Client: Which surface of the target does this minibinder cover?

Consultant: It covers a run of beta strand and the neighbouring loops on LptC, the periplasmic protein of the LPS export ABC transporter, from a Gemmatimonadota bacterium. The patch mixes methionines, isoleucines and a tyrosine with several acidic residues.

Client: Here is the target sequence: MLWFGAMRPWAPGIAAALVAVVSACGEVAEAPTVDDDFMSVDYIIMEGMENVMTKEGVRSGLVISDSSYIYEDSSTAQLFGVRMTLYTDPGGVTRSRLTADRGWLNERTDELTAIGNVILEIPADGRRIETPELHYDPVRDEISSDSSTIQILDGSRTRATCGFRSDLQFRNFNLCGPVGDIPSRGPGG

And here is the 64-residue starting binder: MAKKVYIYISDPNKKEKLLKALERVFKFFGIKDPEEQEEIIKKAEEKLKKTDDNDPIVLSFEVE

The two are predicted to dock like this:
Amino acid sequence: MLWFGAMRPWAPGIAAALVAVVSACGEVAEAPTVDDDFMSVDYIIMEGMENVMTKEGVRSGLVISDSSYIYEDSSTAQLFGVRMTLYTDPGGVTRSRLTADRGWLNERTDELTAIGNVILEIPADGRRIETPELHYDPVRDEISSDSSTIQILDGSRTRATCGFRSDLQFRNFNLCGPVGDIPSRGPGG
Amino acid sequence: MAKKVYIYISDPNKKEKLLKALERVFKFFGIKDPEEQEEIIKKAEEKLKKTDDNDPIVLSFEVE
């Protein structure tokens, strides 16, 4: 009987490698590294996204981003070039404006984590807040940071060394560990 | 301003995944009109019919 070579069975673990796709405006999503992820993931990329936020059927805010990434298995969207406006009423009175380099939006709760060069402006108070990271929680009626935060109010510059917390109407604005100038108007103004 | 969408689905269950993805897009763009939603869904299903079952679907469109 003649011996014939046995064909080797399959090699396990050929991961489907996803080819990086070049899009208009030129940014390629980096492929996952082979060592960290052997699976491609489904995604949604949106450009020019405008997300209307509501609370109990009433418009409470607007989030705009230059781009967003949504992965199939996540309730959160990764945002780039973030701008958020919070409203007092549909009549167009802006309660606050926020800008940030990046963010995470939970689409079930409208919670937002803003990251990188975060600026919060509250026009009625003339208050400006600068922080590396900020959390917006409409379920808890709270906006806060645990990071070192700069407040600018009436030309006074105060550093909140451990961040701040406020309600969304900005009636109870509390600085954590404040140092530097003391504003001529106190919080809550 | 035009809003742009790019969808990538490689999961074998492409039709179900595509419809779920479009629901999220409708939410994020505030597309509530059923006629507009149906038009987008029809275009996406046409693309799906042209896509080999073994290939990922790549869909892009603009909304205004």

How do they meet?

Consultant: The binder's first strand pairs with the target's backbone at Tyr43, Ile45 and Glu47, while its first helix lies against target Ile44, Met46, Met49 and Ile70. All the structures and effects we discuss are computed predictions about the interface, not measurements.

Client: The first step is Lys4→Arg, in the binder's first strand. The lysine rests against target Glu47 and shares a backbone hydrogen bond with it. What happens?

Consultant: The design is predicted to bind more tightly, so Arg4 enters the baseline, the best design so far, on which each edit is made. The backbone bond stays, the packing on Glu47 goes, and the binder shifts position. These contacts don't explain the gain.

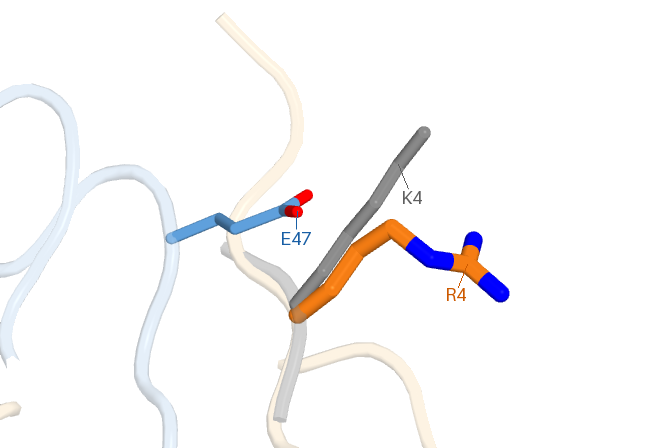
Lys4→Arg beside target Glu47, with the old side chain in gray, the new one in orange and target residues in blue. In every panel, a dashed line is a polar contact in that particular model; some don't hold up in repeat predictions, and the text doesn't count them.

Client: What about Phe29→Val, in the binder's helix? The ring lies against target Met46 and Met49.

Consultant: The modelled interaction gets weaker, and Phe29 stays. Valine reaches only Met46, the binder moves, and its Lys3 loses a salt bridge to target Glu50. Flexible methionines mould well around aromatic rings, and valine probably offers them too little surface.

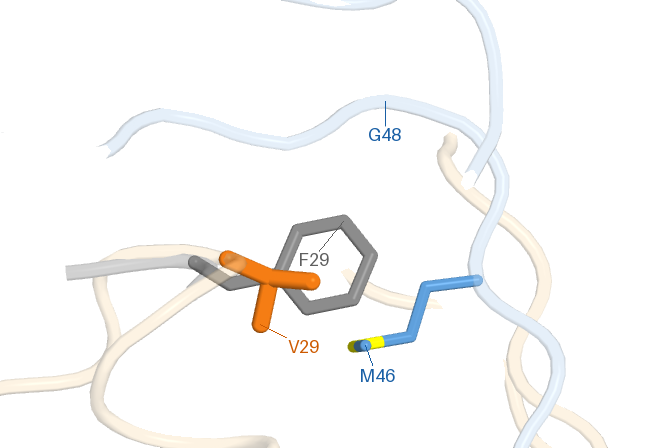
Phe29→Val near target Met46 and Gly48, with the old binder superimposed on the new pose.

Client: And Ile9→Asn? This isoleucine, at the end of the binder's first strand, leans on target Asp42.

Consultant: That is strongly disfavored by the calculation and is dropped. Asparagine only grazes Asp42. Binder Lys17 gains salt bridges to target Asp42 and Glu72, while Lys3 loses its own. Isoleucine's branched, nonpolar side chain may both supply packing and steady the strand.

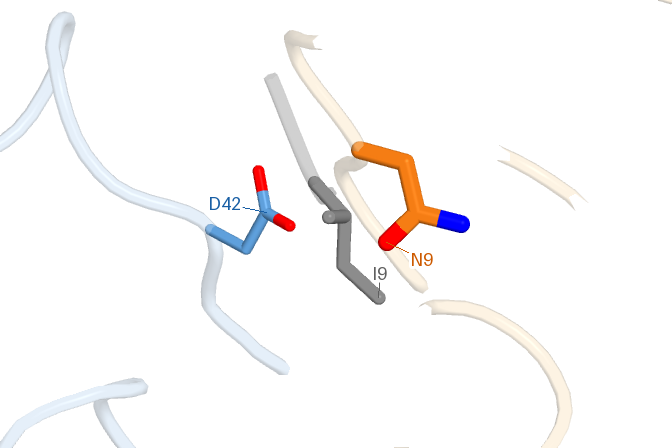
Ile9→Asn beside target Asp42.

Client: Next is Met1→Arg, at the binder's amino terminus, which has no lasting contact with the target.

Consultant: It is predicted to be tolerated, with no real change, so the baseline keeps Met1. The binder shifts, but arginine finds no steady partner either, which probably explains the indifference.

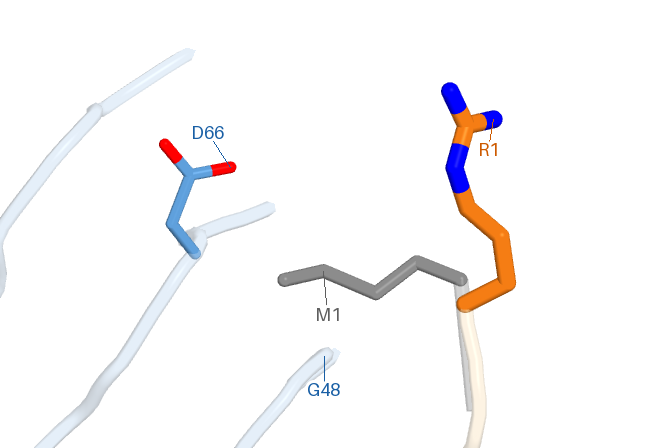
Met1→Arg, shown with target Gly48 and Asp66.

Client: What does Phe29→Gly do to the binder, where the ring touches target Met46 and Met49?

Consultant: The design is predicted to bind far more weakly, and the edit is discarded. Glycine hardly reaches target Met46 and Glu50, and contacts rearrange along the binder's strand. Removing the side chain probably leaves a hollow, and glycine may also loosen the helix.

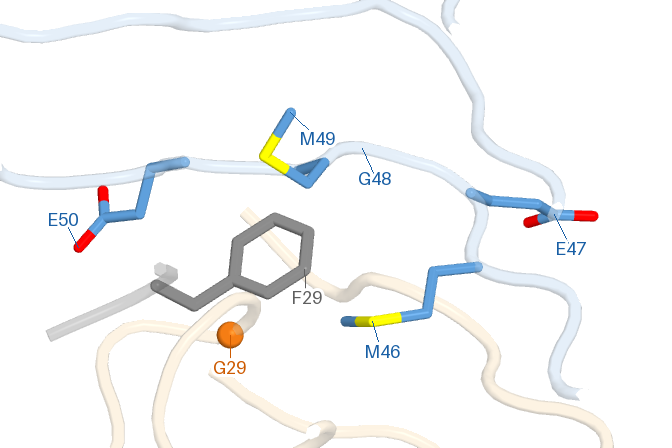
Phe29→Gly beside the target stretch from Met46 to Glu50.

Client: How about its neighbour, Phe28→Leu? That ring contacts target Met46, Met49, Asn51, Ile70, Leu105 and Glu107, and the backbone bonds to Asn51.

Consultant: This is predicted to be very damaging, so Phe28 remains. Leucine keeps most of those partners and adds a backbone bond to target Glu50, but loses Ile70 and Leu105. The larger ring seems necessary to span this hydrophobic patch.

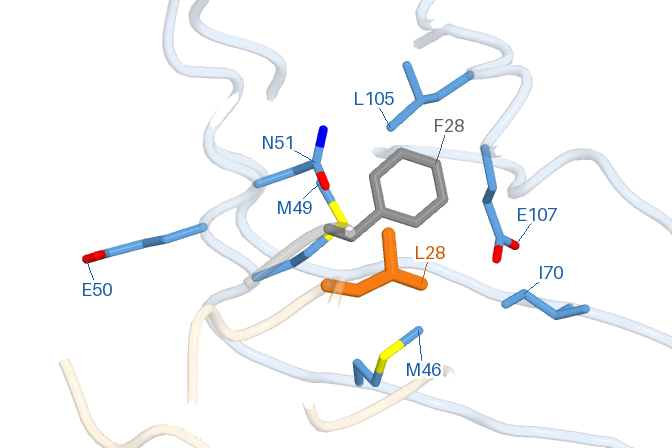
Phe28→Leu among target Met46, Met49, Asn51, Ile70, Leu105 and Glu107.

Client: Then comes Tyr6→Glu, in the binder's strand. Tyrosine lies over target Ile45 and Glu47, its backbone paired with Ile45.

Consultant: The modelled interaction gets stronger, and Glu6 joins the baseline. It keeps the backbone pairing, and now touches target Tyr43 and hydrogen-bonds to it. A carboxylate is a good acceptor for a tyrosine hydroxyl, which may explain the gain. The binder also resettles: its Phe28 gains a backbone bond to target Glu50, and its Phe29 leaves Met49.

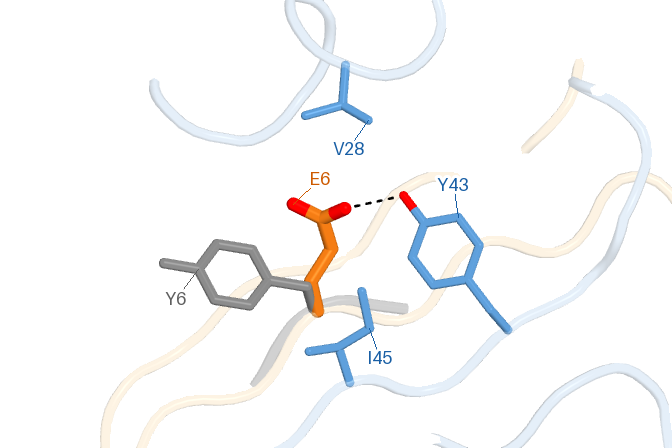
Tyr6→Glu near target Tyr43 and Ile45, with the old binder superimposed on the new pose.

Client: What of Tyr8→Val, on the same strand? This tyrosine contacts target Val41 and Tyr43, pairs with the Tyr43 backbone, and hydrogen-bonds to the backbone of Met39.

Consultant: The calculation strongly disfavors it, and Tyr8 is retained. Valine holds on to Tyr43 but loses Val41 and Met39, while binder Ser10 trades a hydrogen bond with target Asp42 for one with Met39. Valine suits strands, but apparently lacks the reach needed here.

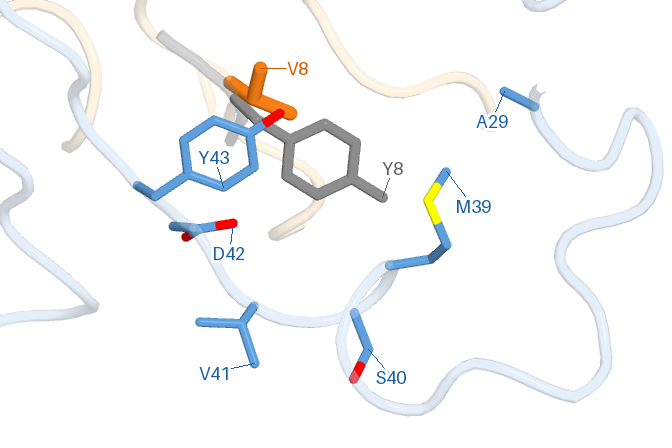
Tyr8→Val beside the target stretch from Met39 to Tyr43.

Client: Phe29→Gly comes up again, now that the binder's ring touches only target Met46. How does it fare on this baseline?

Consultant: Predicted binding is again far weaker, and the baseline stands. Glycine just brushes Met46, and new contacts from binder Lys3, Arg4 and Arg24 don't compensate. Covering Met46, supporting the helix, or both seem to matter even without Met49.

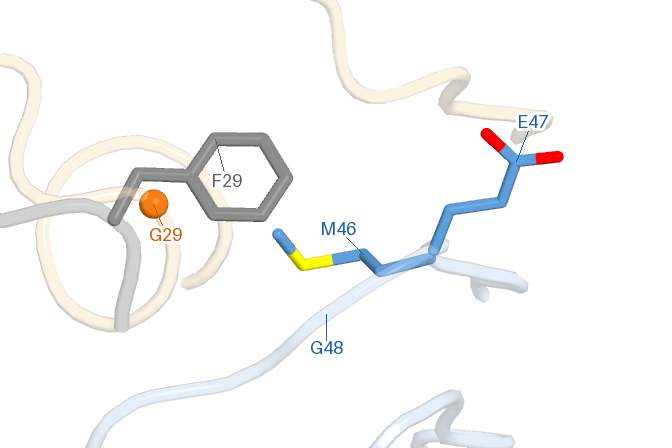
Phe29→Gly beside target Met46, Glu47 and Gly48.

Client: And Glu62→Asp, in the binder's second strand? The glutamate has no consistent target partner.

Consultant: The modelled interaction is about as strong as before, and Glu62 stays. Aspartate has no steady partner either, so shortening this acid probably matters little. Elsewhere, binder Phe29 regains target Met49 as binder Val5 loses Met46.

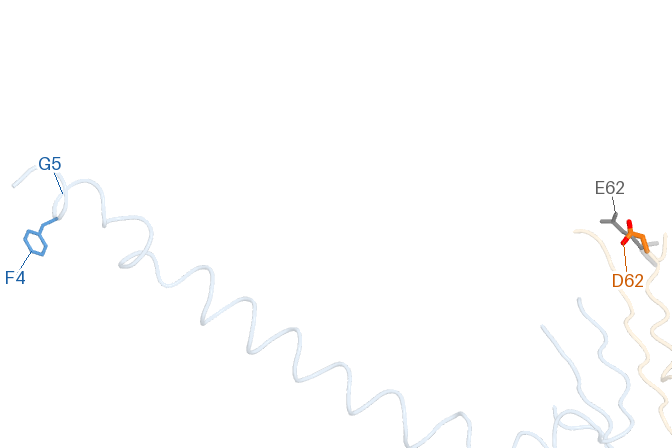
Glu62→Asp, shown with target Phe4 and Gly5.

Client: The next step is Lys27→Arg, in the binder's helix, where lysine hydrogen-bonds to target Asn51.

Consultant: That design is predicted to bind more weakly, so it is set aside. Arginine bonds to the backbone of target Glu107 instead, and binder Phe28 picks up target Ala77 and Leu105. Since the charge is unchanged, the cost may lie in the lost Asn51 bond or the bulkier tip.

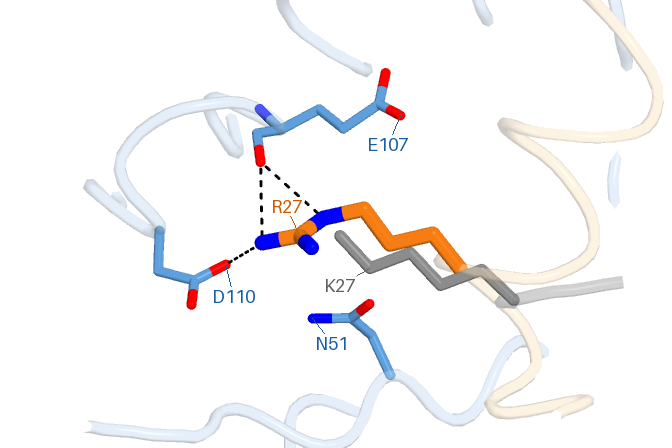
Lys27→Arg near target Asn51, Glu107 and Asp110.

Client: What about Glu6→His? The binder's glutamate touches and hydrogen-bonds to target Tyr43, and pairs with the Ile45 backbone.

Consultant: It is disfavored by the calculation, leaving Glu6 in place. Histidine keeps the pairing and lies against Tyr43 and Ile45, but lacks the hydrogen bond to Tyr43. So does the original tyrosine, which suggests that this bond is worth more here than ring packing.

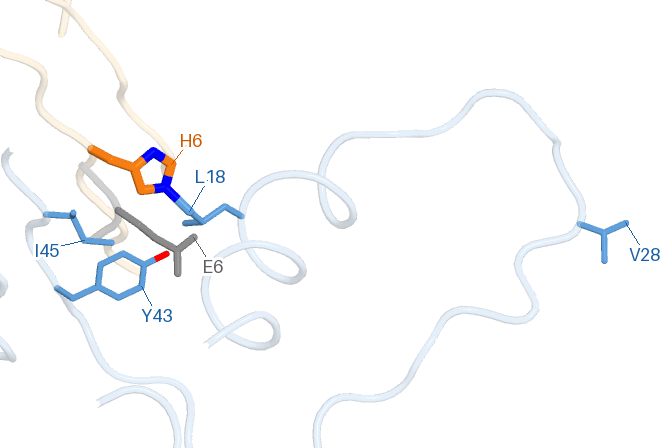
Glu6→His near target Tyr43 and Ile45.

Client: And Lys17→Arg, in the binder's helix? On this baseline the lysine forms salt bridges with target Asp42 and Asp73.

Consultant: Predicted binding is essentially unchanged, and the edit isn't carried forward. Arginine bridges only to Asp42, while binder Phe29 gains target Gly48 and Met49. The losses and gains may cancel.

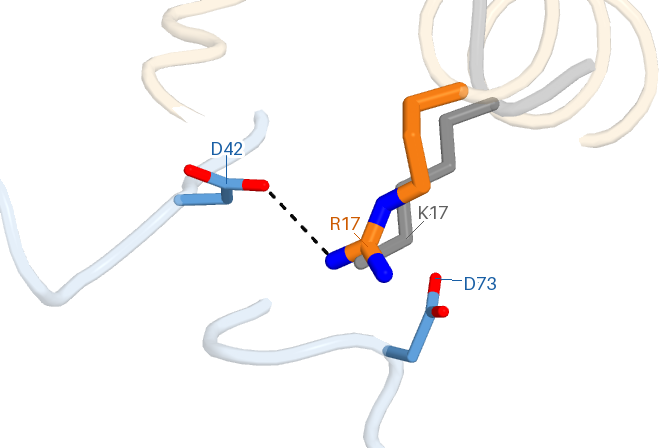
Lys17→Arg with target Asp42 and Asp73.

Client: What happens with Val5→Ala, in the binder's first strand? Valine sits against target Met46.

Consultant: The edit is predicted to be advantageous, and Ala5 enters the baseline. Alanine makes only glancing contact with target Ile45 and Met46, so the contacts offer no clear explanation. A smaller side chain might ease crowding near Met46.

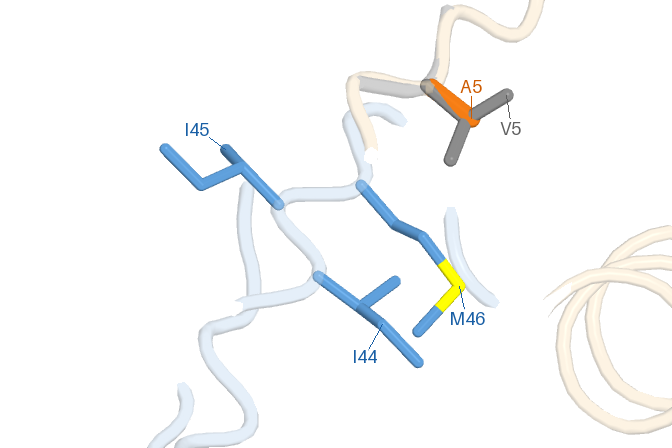
Val5→Ala beside target Ile44, Ile45 and Met46.

Client: How about Phe29→Arg, with the binder's ring still resting on target Met46?

Consultant: The modelled interaction gets much weaker, and Phe29 is kept. Arginine touches Met46 and hydrogen-bonds to the target's Glu47 backbone, but the binder shifts: its Lys3 loses the Glu50 salt bridge, and its Arg24 moves from target Ile70 to Ile44. Alongside valine and glycine, this suggests that the site needs bulk that is also nonpolar.

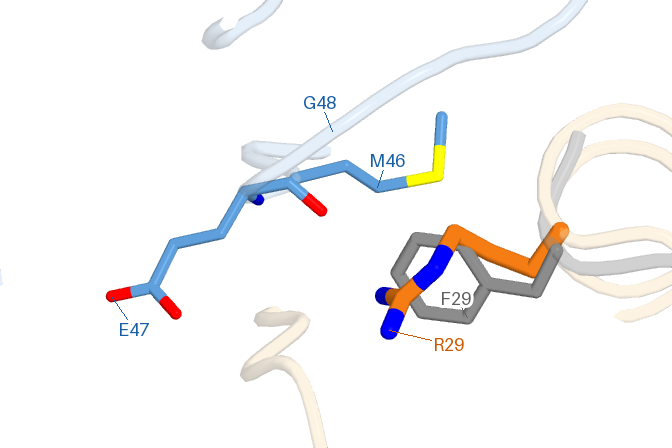
Phe29→Arg near target Met46, Glu47 and Gly48, with the old binder superimposed on the new pose.

Client: Which design comes out best overall?

Consultant: The one carrying Lys4→Arg, Val5→Ala and Tyr6→Glu. It is predicted to bind far more tightly than the start, with a confidently modelled interface. Its sequence is: MAKRAEIYISDPNKKEKLLKALERVFKFFGIKDPEEQEEIIKKAEEKLKKTDDNDPIVLSFEVE

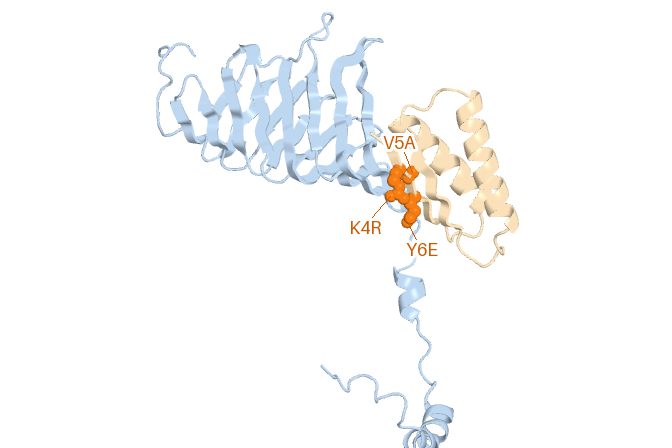
The final complex, with the target in pale blue, the binder in pale orange and the changed side chains as orange spheres.

Client: So what does this target want from a binder?

Consultant: The predictions favor a strand paired with target Glu47, Ile45 and Tyr43 through binder positions 4, 6 and 8. Along it, they prefer arginine at 4, which forms a salt bridge with Glu47 in the final model, a small residue at 5, and glutamate at 6 to hydrogen-bond with Tyr43. They also favor tyrosine's reach at 8 and nonpolar isoleucine at 9.

On the binder's helix, they favor phenylalanines at 28 and 29, covering the hydrophobic patch around target Met46, and lysine over arginine at 27. The swaps at binder positions 1, 17 and 62 make little difference. The changes to avoid most, by these predictions, are smaller side chains at 8, 28 or 29, a positive charge at 29, and polar asparagine at 9.